Student: How does a small protein grip a surface where lysines and acidic side chains lie among a few greasy ones? The target is the mesencephalic astrocyte-derived neurotrophic factor homolog from Rhabditida, and the binder has 76 residues in two helices.

Target: MLAGFAALLLIAGSALAQQKPCEVCVKVLTDAMAKVPEAEKSKPDSITKVIREHCKDTRNKDHKFCFYIGALPESATSIMVDVSKPLSWSMPPEKVCEKLKAKDAQICELKYDKPLDWKNIDLKKMRVKELKNILNEWGEVCKGCTEKSEFVKKIEELKPKYVKEEL

Starting binder: MDEEERKFVEEKLIELRKLARRVKKNRYRNLREEYPGMSKEETERQVDKEIESLIKFELREIKKELEEFRRRRRLQ

Computed backbone of the complex, before any changes:
């Protein structure tokens, strides 16, 4: 009986590539709150200031989140009170983001681009352009390649060098 | 602009159009609920202003994404 449980645990452990709800919102607010001095964590205005400063250096999805909550100068909408006030009450970012979702769903629709799922990927179904992009990211060139199968073969040869597995 | 760049931009613009429609609907509803004393016309003006700002911002981000797409292609 116990041997069957060990096998089930191994199967469950292999399915961990799941995105969290409101992941961009949660990450940005978590990172910003880590920058708030302990003495200032109960002050909505102090939290707002730290979030705006944090947002100045954000890029990509983090920057879009910052725009959506009104933390950027070019934002026409500001819901910063709905962000900073609950945070000043020690509400965790996950809960604050759930409340923001109920008000403005586009905030929680932001998701980070997923890394390639090397475990389940089928390179033969990818476009040649996408295969070339993989090689480019590794700094590799497929010399003399003209057919998709040649790009696929090259990537498979290089995979152990660039794709790290963790148990 | 070549065919791959055109397809890239077209997909991004389709996504932006869908986003803008959803945000417009959601913002109108939220403003009506949060500020019931605001006239319907004032609500529409505020939403239009917000959508204009959103579209300008997203177009700038799409331009950055296109520049990155071009740079990666040149390295091939």
């Amino acid at each position: 009986m116990l041997a069957g449980f060990a096998a089930l645990l191994l199967i469950a452990g292999s399915a961990l590539a799941q995105q969290k709800p409101c992941e961009v919102c949660v990450k940005v607010l978590t990172d910003a709150m880590a920058k708030v001095p302990e003495a200032e964590k109960s002050k909505p205005d102090s939290i707002t200031k730290v979030i705006r400063e944090h947002c100045k250096d954000t890029r990509n999805k983090d920057h879009k989140f910052c725009f959506y909550i009104g933390a950027l100068p070019e934002s026409a909408t500001s819901i910063m009170v709905d962000v900073s006030k609950p945070l000043s009450w020690s509400m965790p970012p996950e809960k604050v983001c759930e409340k923001l979702k109920a008000k403005d769903a586009q905030i929680c629709e932001l998701k980070y681009d997923k890394p390639l799922d090397w475990k389940n990927i089928d390179l033969k179904k990818m476009r040649v352009k996408e295969l070339k992009n993989i090689l480019n990211e590794w700094g590799e060139v497929c010399k003399g390649c003209t057919e998709k199968s040649e790009f696929v073969k090259k990537i498979e040869e290089l995979k152990p060098k660039y794709v790290k597995e963790e148990l | 602009m070549d065919e791959e760049e055109r397809k890239f931009v077209e997909e991004k613009l389709i996504e932006l159009r869908k986003l803008a429609r959803r945000v417009k609907k959601n913002r109108y509803r939220n403003l009506r609920e949060e500020y019931p004393g605001m006239s319907k016309e004032e609500t529409e003006r505020q939403v239009d202003k917000e959508i204009e700002s959103l579209i300008k911002f997203e177009l700038r981000e799409i331009k950055k994404e296109l520049e990155e797409f071009r740079r990666r292609r040149r390295l091939q």

Tutor: Charged groups are comfortable in water, so covering them is costly unless they find partners. Every structure and outcome here comes from computer prediction, with nothing measured at the bench. Mutations are always in the binder, and each variant is compared with the template, the best design so far.

Student: Phe57, in the second helix, rests against the target's His63, Lys64, Phe67 and Leu72. With Phe57Ala, would the binder be predicted to bind more poorly?

Tutor: Yes, far more poorly, and no reliable placement emerges. A methyl group probably cannot fill the space the ring occupies.

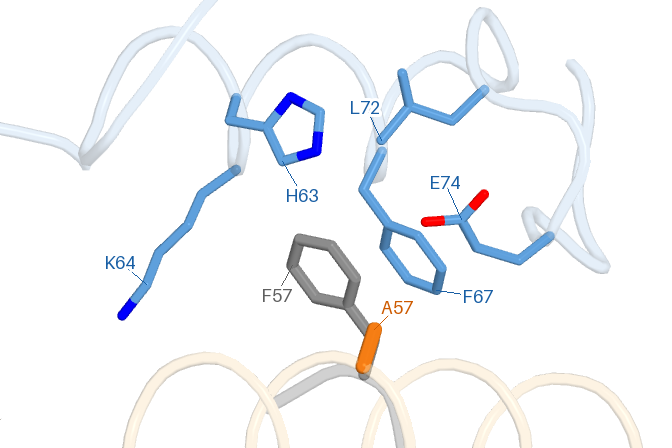
Phe57Ala laid onto the template's pose by target His63, Lys64, Phe67 and Leu72, with the old side chain gray, the new orange and target residues blue. Dashes in these pictures mark polar contacts in a single prediction; the discussion ignores those that don't recur across predictions.

Student: Arg22, in the first helix, forms a salt bridge with target Glu109. Give me a call on Arg22Tyr: keep, cut, or indifferent?

Tutor: Cut; predicted binding falls sharply, and the arrangement becomes uncertain. Tyrosine has no positive charge to offer Glu109, which likely matters.

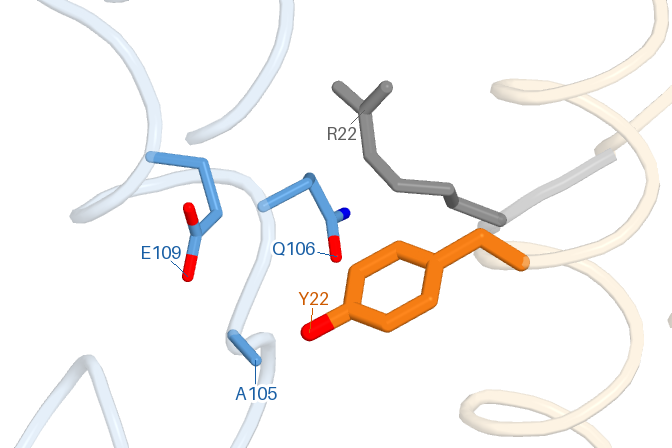
Arg22Tyr with target Ala105, Gln106 and Glu109.

Student: Is Gln46Glu + Phe57Tyr worth pursuing? Gln46, in the second helix, has no lasting contact, while Phe57 fills the patch by target Phe67.

Tutor: No, it is predicted to bind far worse, without a trustworthy pose. The added hydroxyl may fit that patch badly, but the new charge could also be responsible.

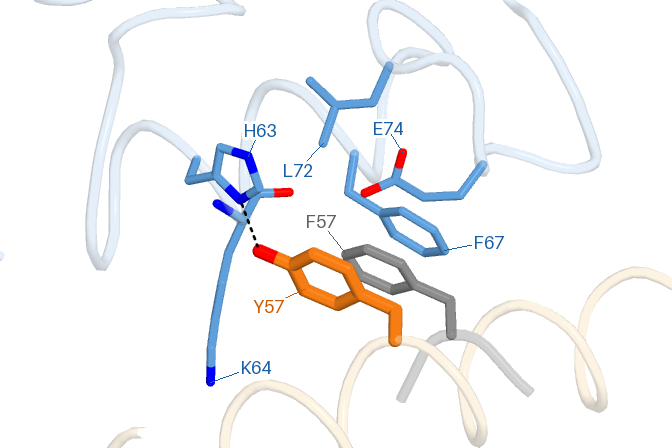
Phe57Tyr with target His63, Lys64, Phe67 and Leu72.

Student: Further along that helix, Arg60 pairs with target Glu74, and Arg73 has no steady partner. Would Arg60His + Arg73Gln weaken binding?

Tutor: Yes, in the prediction. His60 loses hold of the target, Gln73 only grazes its Gly139, and binder Glu65 loses a salt bridge to target Lys64. Histidine is shorter and mostly neutral, so probably a poor partner for Glu74, though the mutations aren't separated.

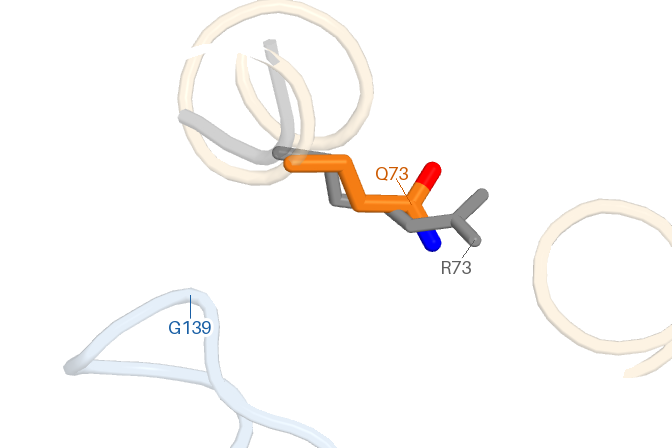
Arg73Gln near target Gly139, with the old binder laid onto the new pose.

Student: Glu34, in the first helix, pairs with target Lys103. Ser53, in the second, hydrogen-bonds to the target's Glu74 backbone and touches Ala76. Your call on Glu34Phe + Ser53Gln?

Tutor: Cut; modelled binding worsens. Phe34 merely brushes Lys103, and Gln53 touches Ala76 without the hydrogen bond. Either lost polar contact could contribute.

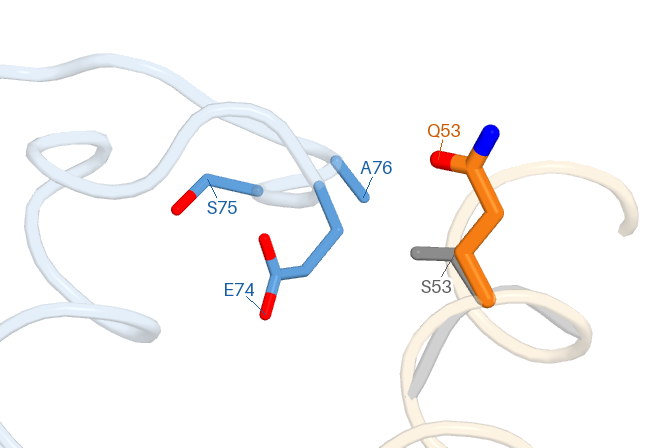
Ser53Gln with target Glu74, Ser75 and Ala76.

Student: Is Glu34Asp + Glu61Met worth pursuing? Glu34 has that bridge to Lys103, and Glu61, in the second helix, lies against target Lys64.

Tutor: Yes, it is predicted to bind better and becomes the template. Asp34 keeps the bridge, Met61 packs against target Asn60 and Lys64, and binder Gln76 gains a hydrogen bond to the target's Gly139 backbone. Methionine may suit the greasy stem of lysine, but neither mutation can claim the gain alone.

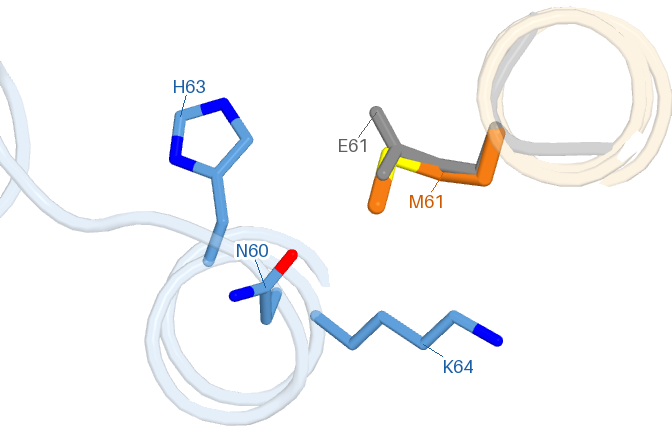
Glu61Met with target Asn60, His63 and Lys64.

Student: Arg27, in the first helix, now skims target Thr77, Ile79 and Asp104, while Phe57 meets His63, Lys64 and Phe67. Would Arg27Ala + Phe57Trp make a poorer binder?

Tutor: Yes, a far poorer one by prediction. The binder sits differently, with Ala27 on target Trp89 and Trp57 on Glu94, Lys95 and Glu98. Tryptophan may be too large for the original patch, although losing the arginine could matter too.

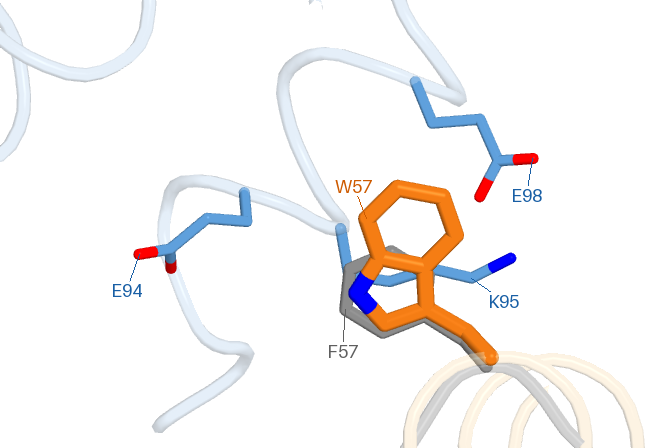
Phe57Trp with target Glu94, Lys95 and Glu98.

Student: Leu54, in the second helix, packs against target Phe67, and the terminal Gln76 hydrogen-bonds to the backbone of target Trp138 and Gly139. Keep or cut Leu54Ala + Gln76Ile?

Tutor: Cut; computed binding is much worse, and the pose changes. Ala54 still meets Phe67, but Ile76 finds no steady partner. Less greasy bulk and the lost hydrogen bonds are both plausible causes.

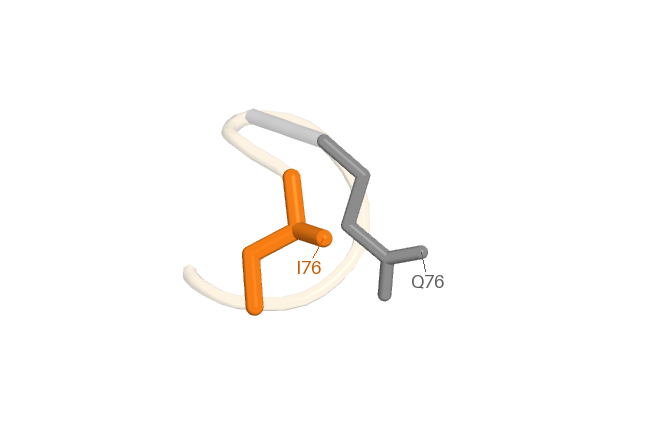
Gln76Ile, with no target residue close enough to draw.

Student: Ser53 touches target Ala76 and hydrogen-bonds to its backbone and that of Glu74. Is Ser53Ala worth pursuing?

Tutor: Not for binding; the prediction is about unchanged, so the template stays. Ala53 still touches Ala76, Phe57 picks up target Leu72, and Gln76 loses its bond to target Gly139. The hydroxyl seems dispensable, perhaps because water serves that backbone equally well.

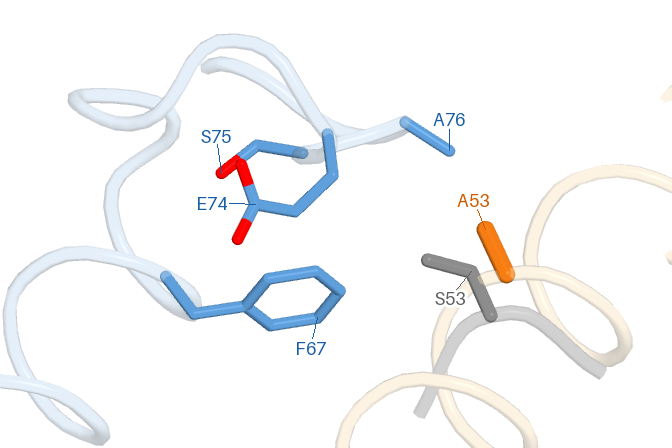
Ser53Ala with target Phe67, Glu74, Ser75 and Ala76.

Student: Gln46 grazes target Ala76, and Met61 lies against target Asn60 and Lys64. Would Gln46Tyr + Met61Tyr bind more poorly?

Tutor: Yes, that is the prediction. Tyr46 has no steady contact, and Tyr61 retains only Lys64. Binder Ser53 stops packing on Ala76, and Glu65 loses its bridge to Lys64. A stiff ring may fit less well than flexible methionine, though Tyr46 could share the blame.

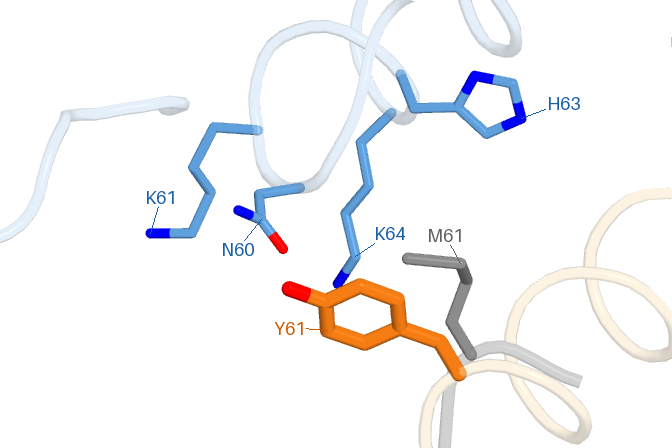
Met61Tyr with target Asn60, Lys61, His63 and Lys64.

Student: Near the binder's two ends, Glu4 touches target Val141 and Arg73 touches target Gly139. Your call on Glu4Met + Arg73Val?

Tutor: Cut; expected binding worsens. Met4 meets Gly139, while Val73 loses contact. Binder residues 57, 58 and 61 gain packing, but Ser53, Arg72 and Gln76 each lose an interaction. Valine is a poor helix former and might unsettle that end, though the pair leaves the cause open.

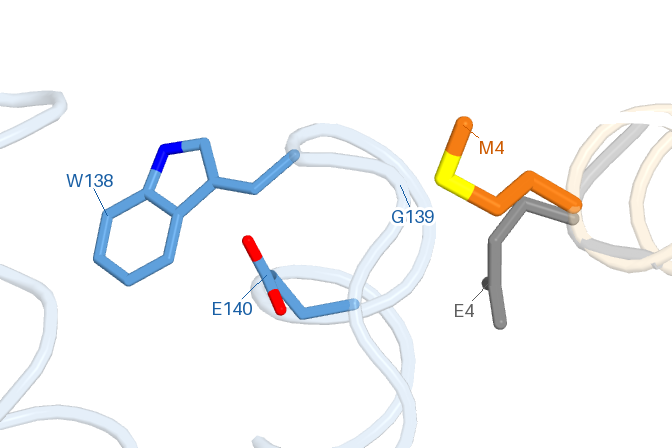
Glu4Met with target Trp138, Gly139 and Glu140.

Student: Is Ser53Ala + Lys64Leu worth pursuing? Ser53 bonds to the backbone of target Glu74 and Ala76, and the binder's own Lys64, in the second helix, has no steady target contact.

Tutor: Yes, it is predicted to bind better, and both mutations enter the template. Ala53 lightly touches target Phe67, Glu74 and Ala76. Again Phe57 gains Leu72 and Gln76 loses its Gly139 bond. Since Ser53Ala alone is neutral, Lys64Leu appears to make the difference, at least alongside it. Leu64 has no steady target contact either, so the effect may be indirect.

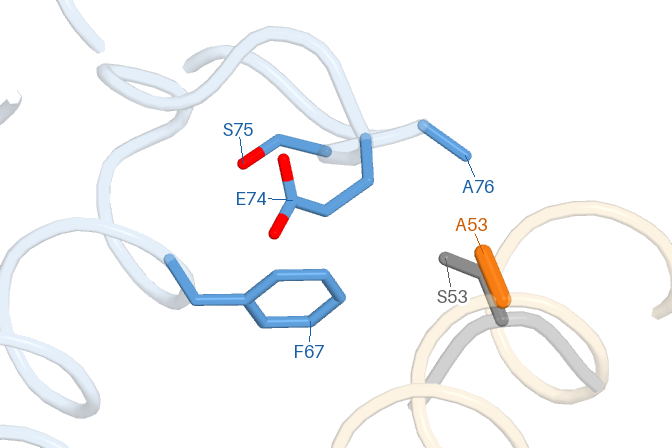
Ser53Ala with target Phe67, Glu74, Ser75 and Ala76.

Student: Leu31, in the first helix, makes no lasting contact with the target. Would Leu31Tyr give a poorer binder?

Tutor: No, a better one in the prediction, and it becomes the template. Tyr31 also stays off the target, but binder Arg27 now forms a salt bridge with target Asp104. The ring may help position its neighbours, though that is only an inference.

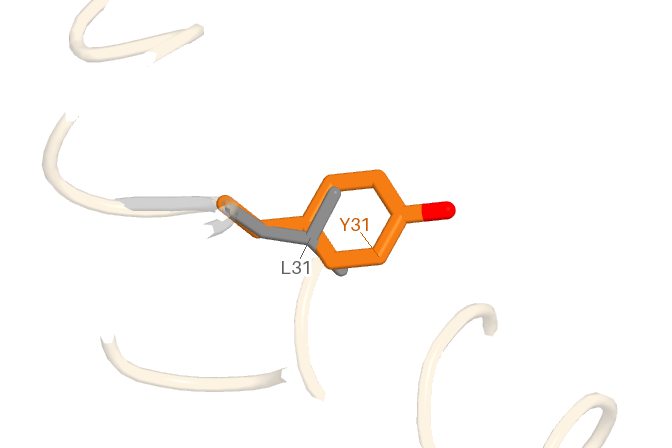
Leu31Tyr, with no target residue close enough to draw.

Student: In the second helix, Glu50 packs against target Ala76 and Thr77 and hydrogen-bonds to the latter, while Glu65 pairs with target Lys64. Keep or cut Glu50Val + Glu65Trp?

Tutor: Cut; predicted binding drops steeply. Val50 only packs against Thr77, and Trp65 has no steady partner. Binder Phe8 gains target Asn136, but Asn30, Leu54 and Met61 each lose a contact. Giving up two well-paired carboxylates probably hurts, in unknown shares.

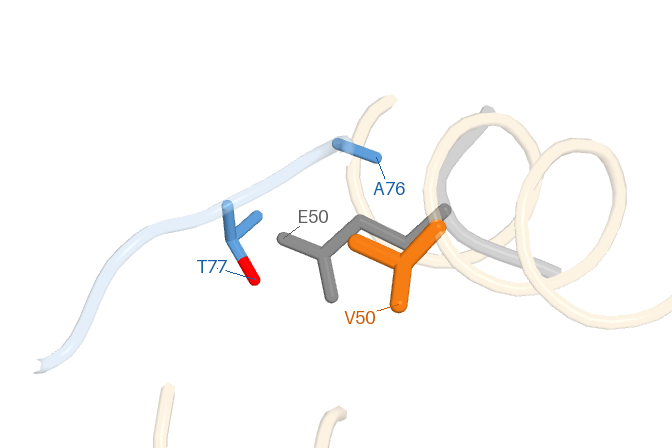
Glu50Val with target Ala76 and Thr77.

Student: Glu58, next to Phe57, lies along target Lys64, forms a salt bridge with it and hydrogen-bonds to target Tyr68. Is Glu58Gln worth pursuing?

Tutor: No, it is predicted to bind far worse, with no dependable pose. Glutamine has nearly the same shape and can still hydrogen-bond, so the negative charge is probably what counts.

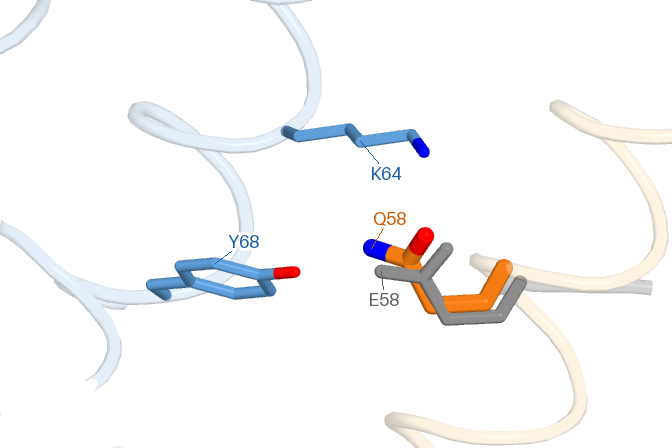
Glu58Gln laid onto the template's pose beside target Lys64 and Tyr68.

Student: Asn26, in the first helix, hydrogen-bonds to target Gln106, and Leu54 packs against target Phe67 and Tyr68. Would Asn26Gln + Leu54Met weaken binding?

Tutor: Yes, as modelled. Met54 keeps both aromatic partners, but Gln26 switches to the target's Ala105 backbone. Binder Arg29 and Asn30 lose interactions with target Lys103, and Asn30 its bond to Asp104. The longer amide may disturb this polar network, though methionine isn't cleared.

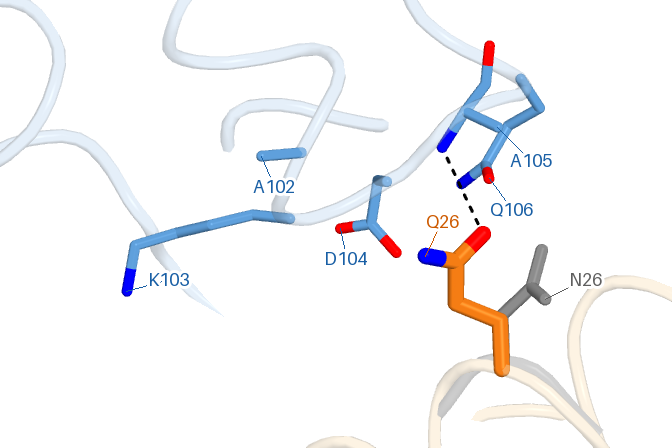
Asn26Gln with target Lys103, Asp104, Ala105 and Gln106.

Student: With Asn26 still on target Gln106 and Leu54 on that aromatic pair, what is your call on Asn26Asp + Leu54Ile?

Tutor: Cut; computed binding is far worse. Asp26 bonds to the Ala105 backbone but sits near the target's likewise negative Asp104. Ile54 keeps both partners. Binder Leu19 and Gln76 gain contacts, while Arg29 and Asn30 lose hydrogen bonds and Phe57 loses target Leu72. Repulsion is a plausible cause, and isoleucine's branching may add to it.

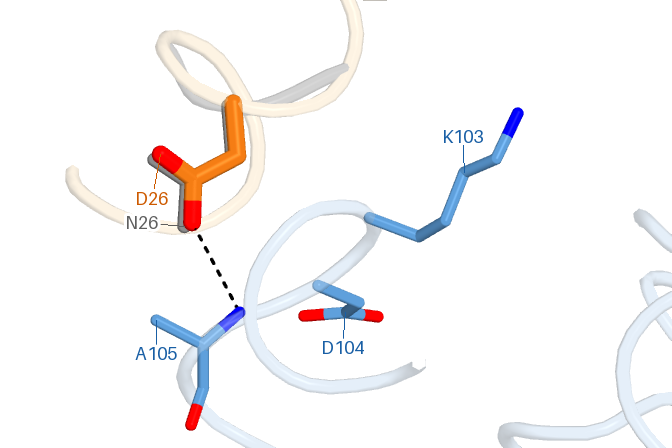
Asn26Asp with target Lys103, Asp104 and Ala105.

Student: Which design comes out best overall?

Tutor: The one carrying Leu31Tyr + Glu34Asp + Ser53Ala + Glu61Met + Lys64Leu. It is predicted to bind far better than the starting binder, with a confidently modelled interface.

Final binder: MDEEERKFVEEKLIELRKLARRVKKNRYRNYREDYPGMSKEETERQVDKEIEALIKFELRMIKLELEEFRRRRRLQ

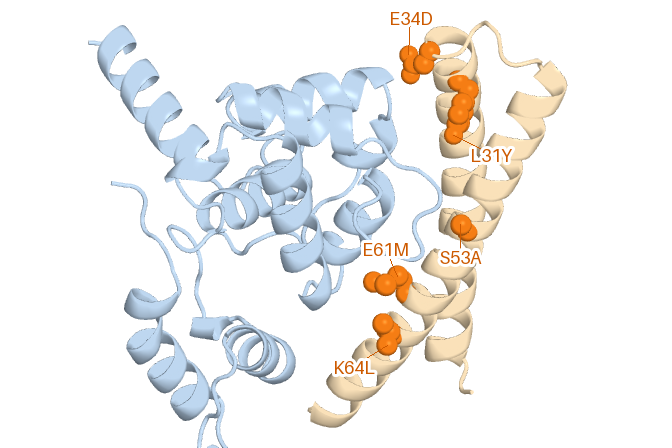
The final complex, with the target pale blue, the binder pale orange and side chains that differ from the start as orange spheres.

Student: So what does this target want from a binder?

Tutor: The predictions favor a greasy centre flanked by matched charges. Single mutations make the clearest case for three binder residues: Phe57 against target His63, Lys64, Phe67 and Leu72; negative Glu58 beside target Lys64 and Tyr68; and positive Arg22 facing target Glu109.

Paired mutations give softer support to Leu54 and Met61 for packing, Asn26 by target Gln106, and Glu50 by target Thr77. They also favor an acid at 34 for target Lys103, another at 65 for target Lys64, and Arg60 for target Glu74. Serine or alanine serves at 53. Tyr31 and probably Leu64 help without steadily touching the target.

The predictions argue against shrinking Phe57 or neutralizing Arg22 or Glu58. Less firmly, they discourage larger rings at 57, an acid beside target Asp104, and trading paired charges for greasy bulk.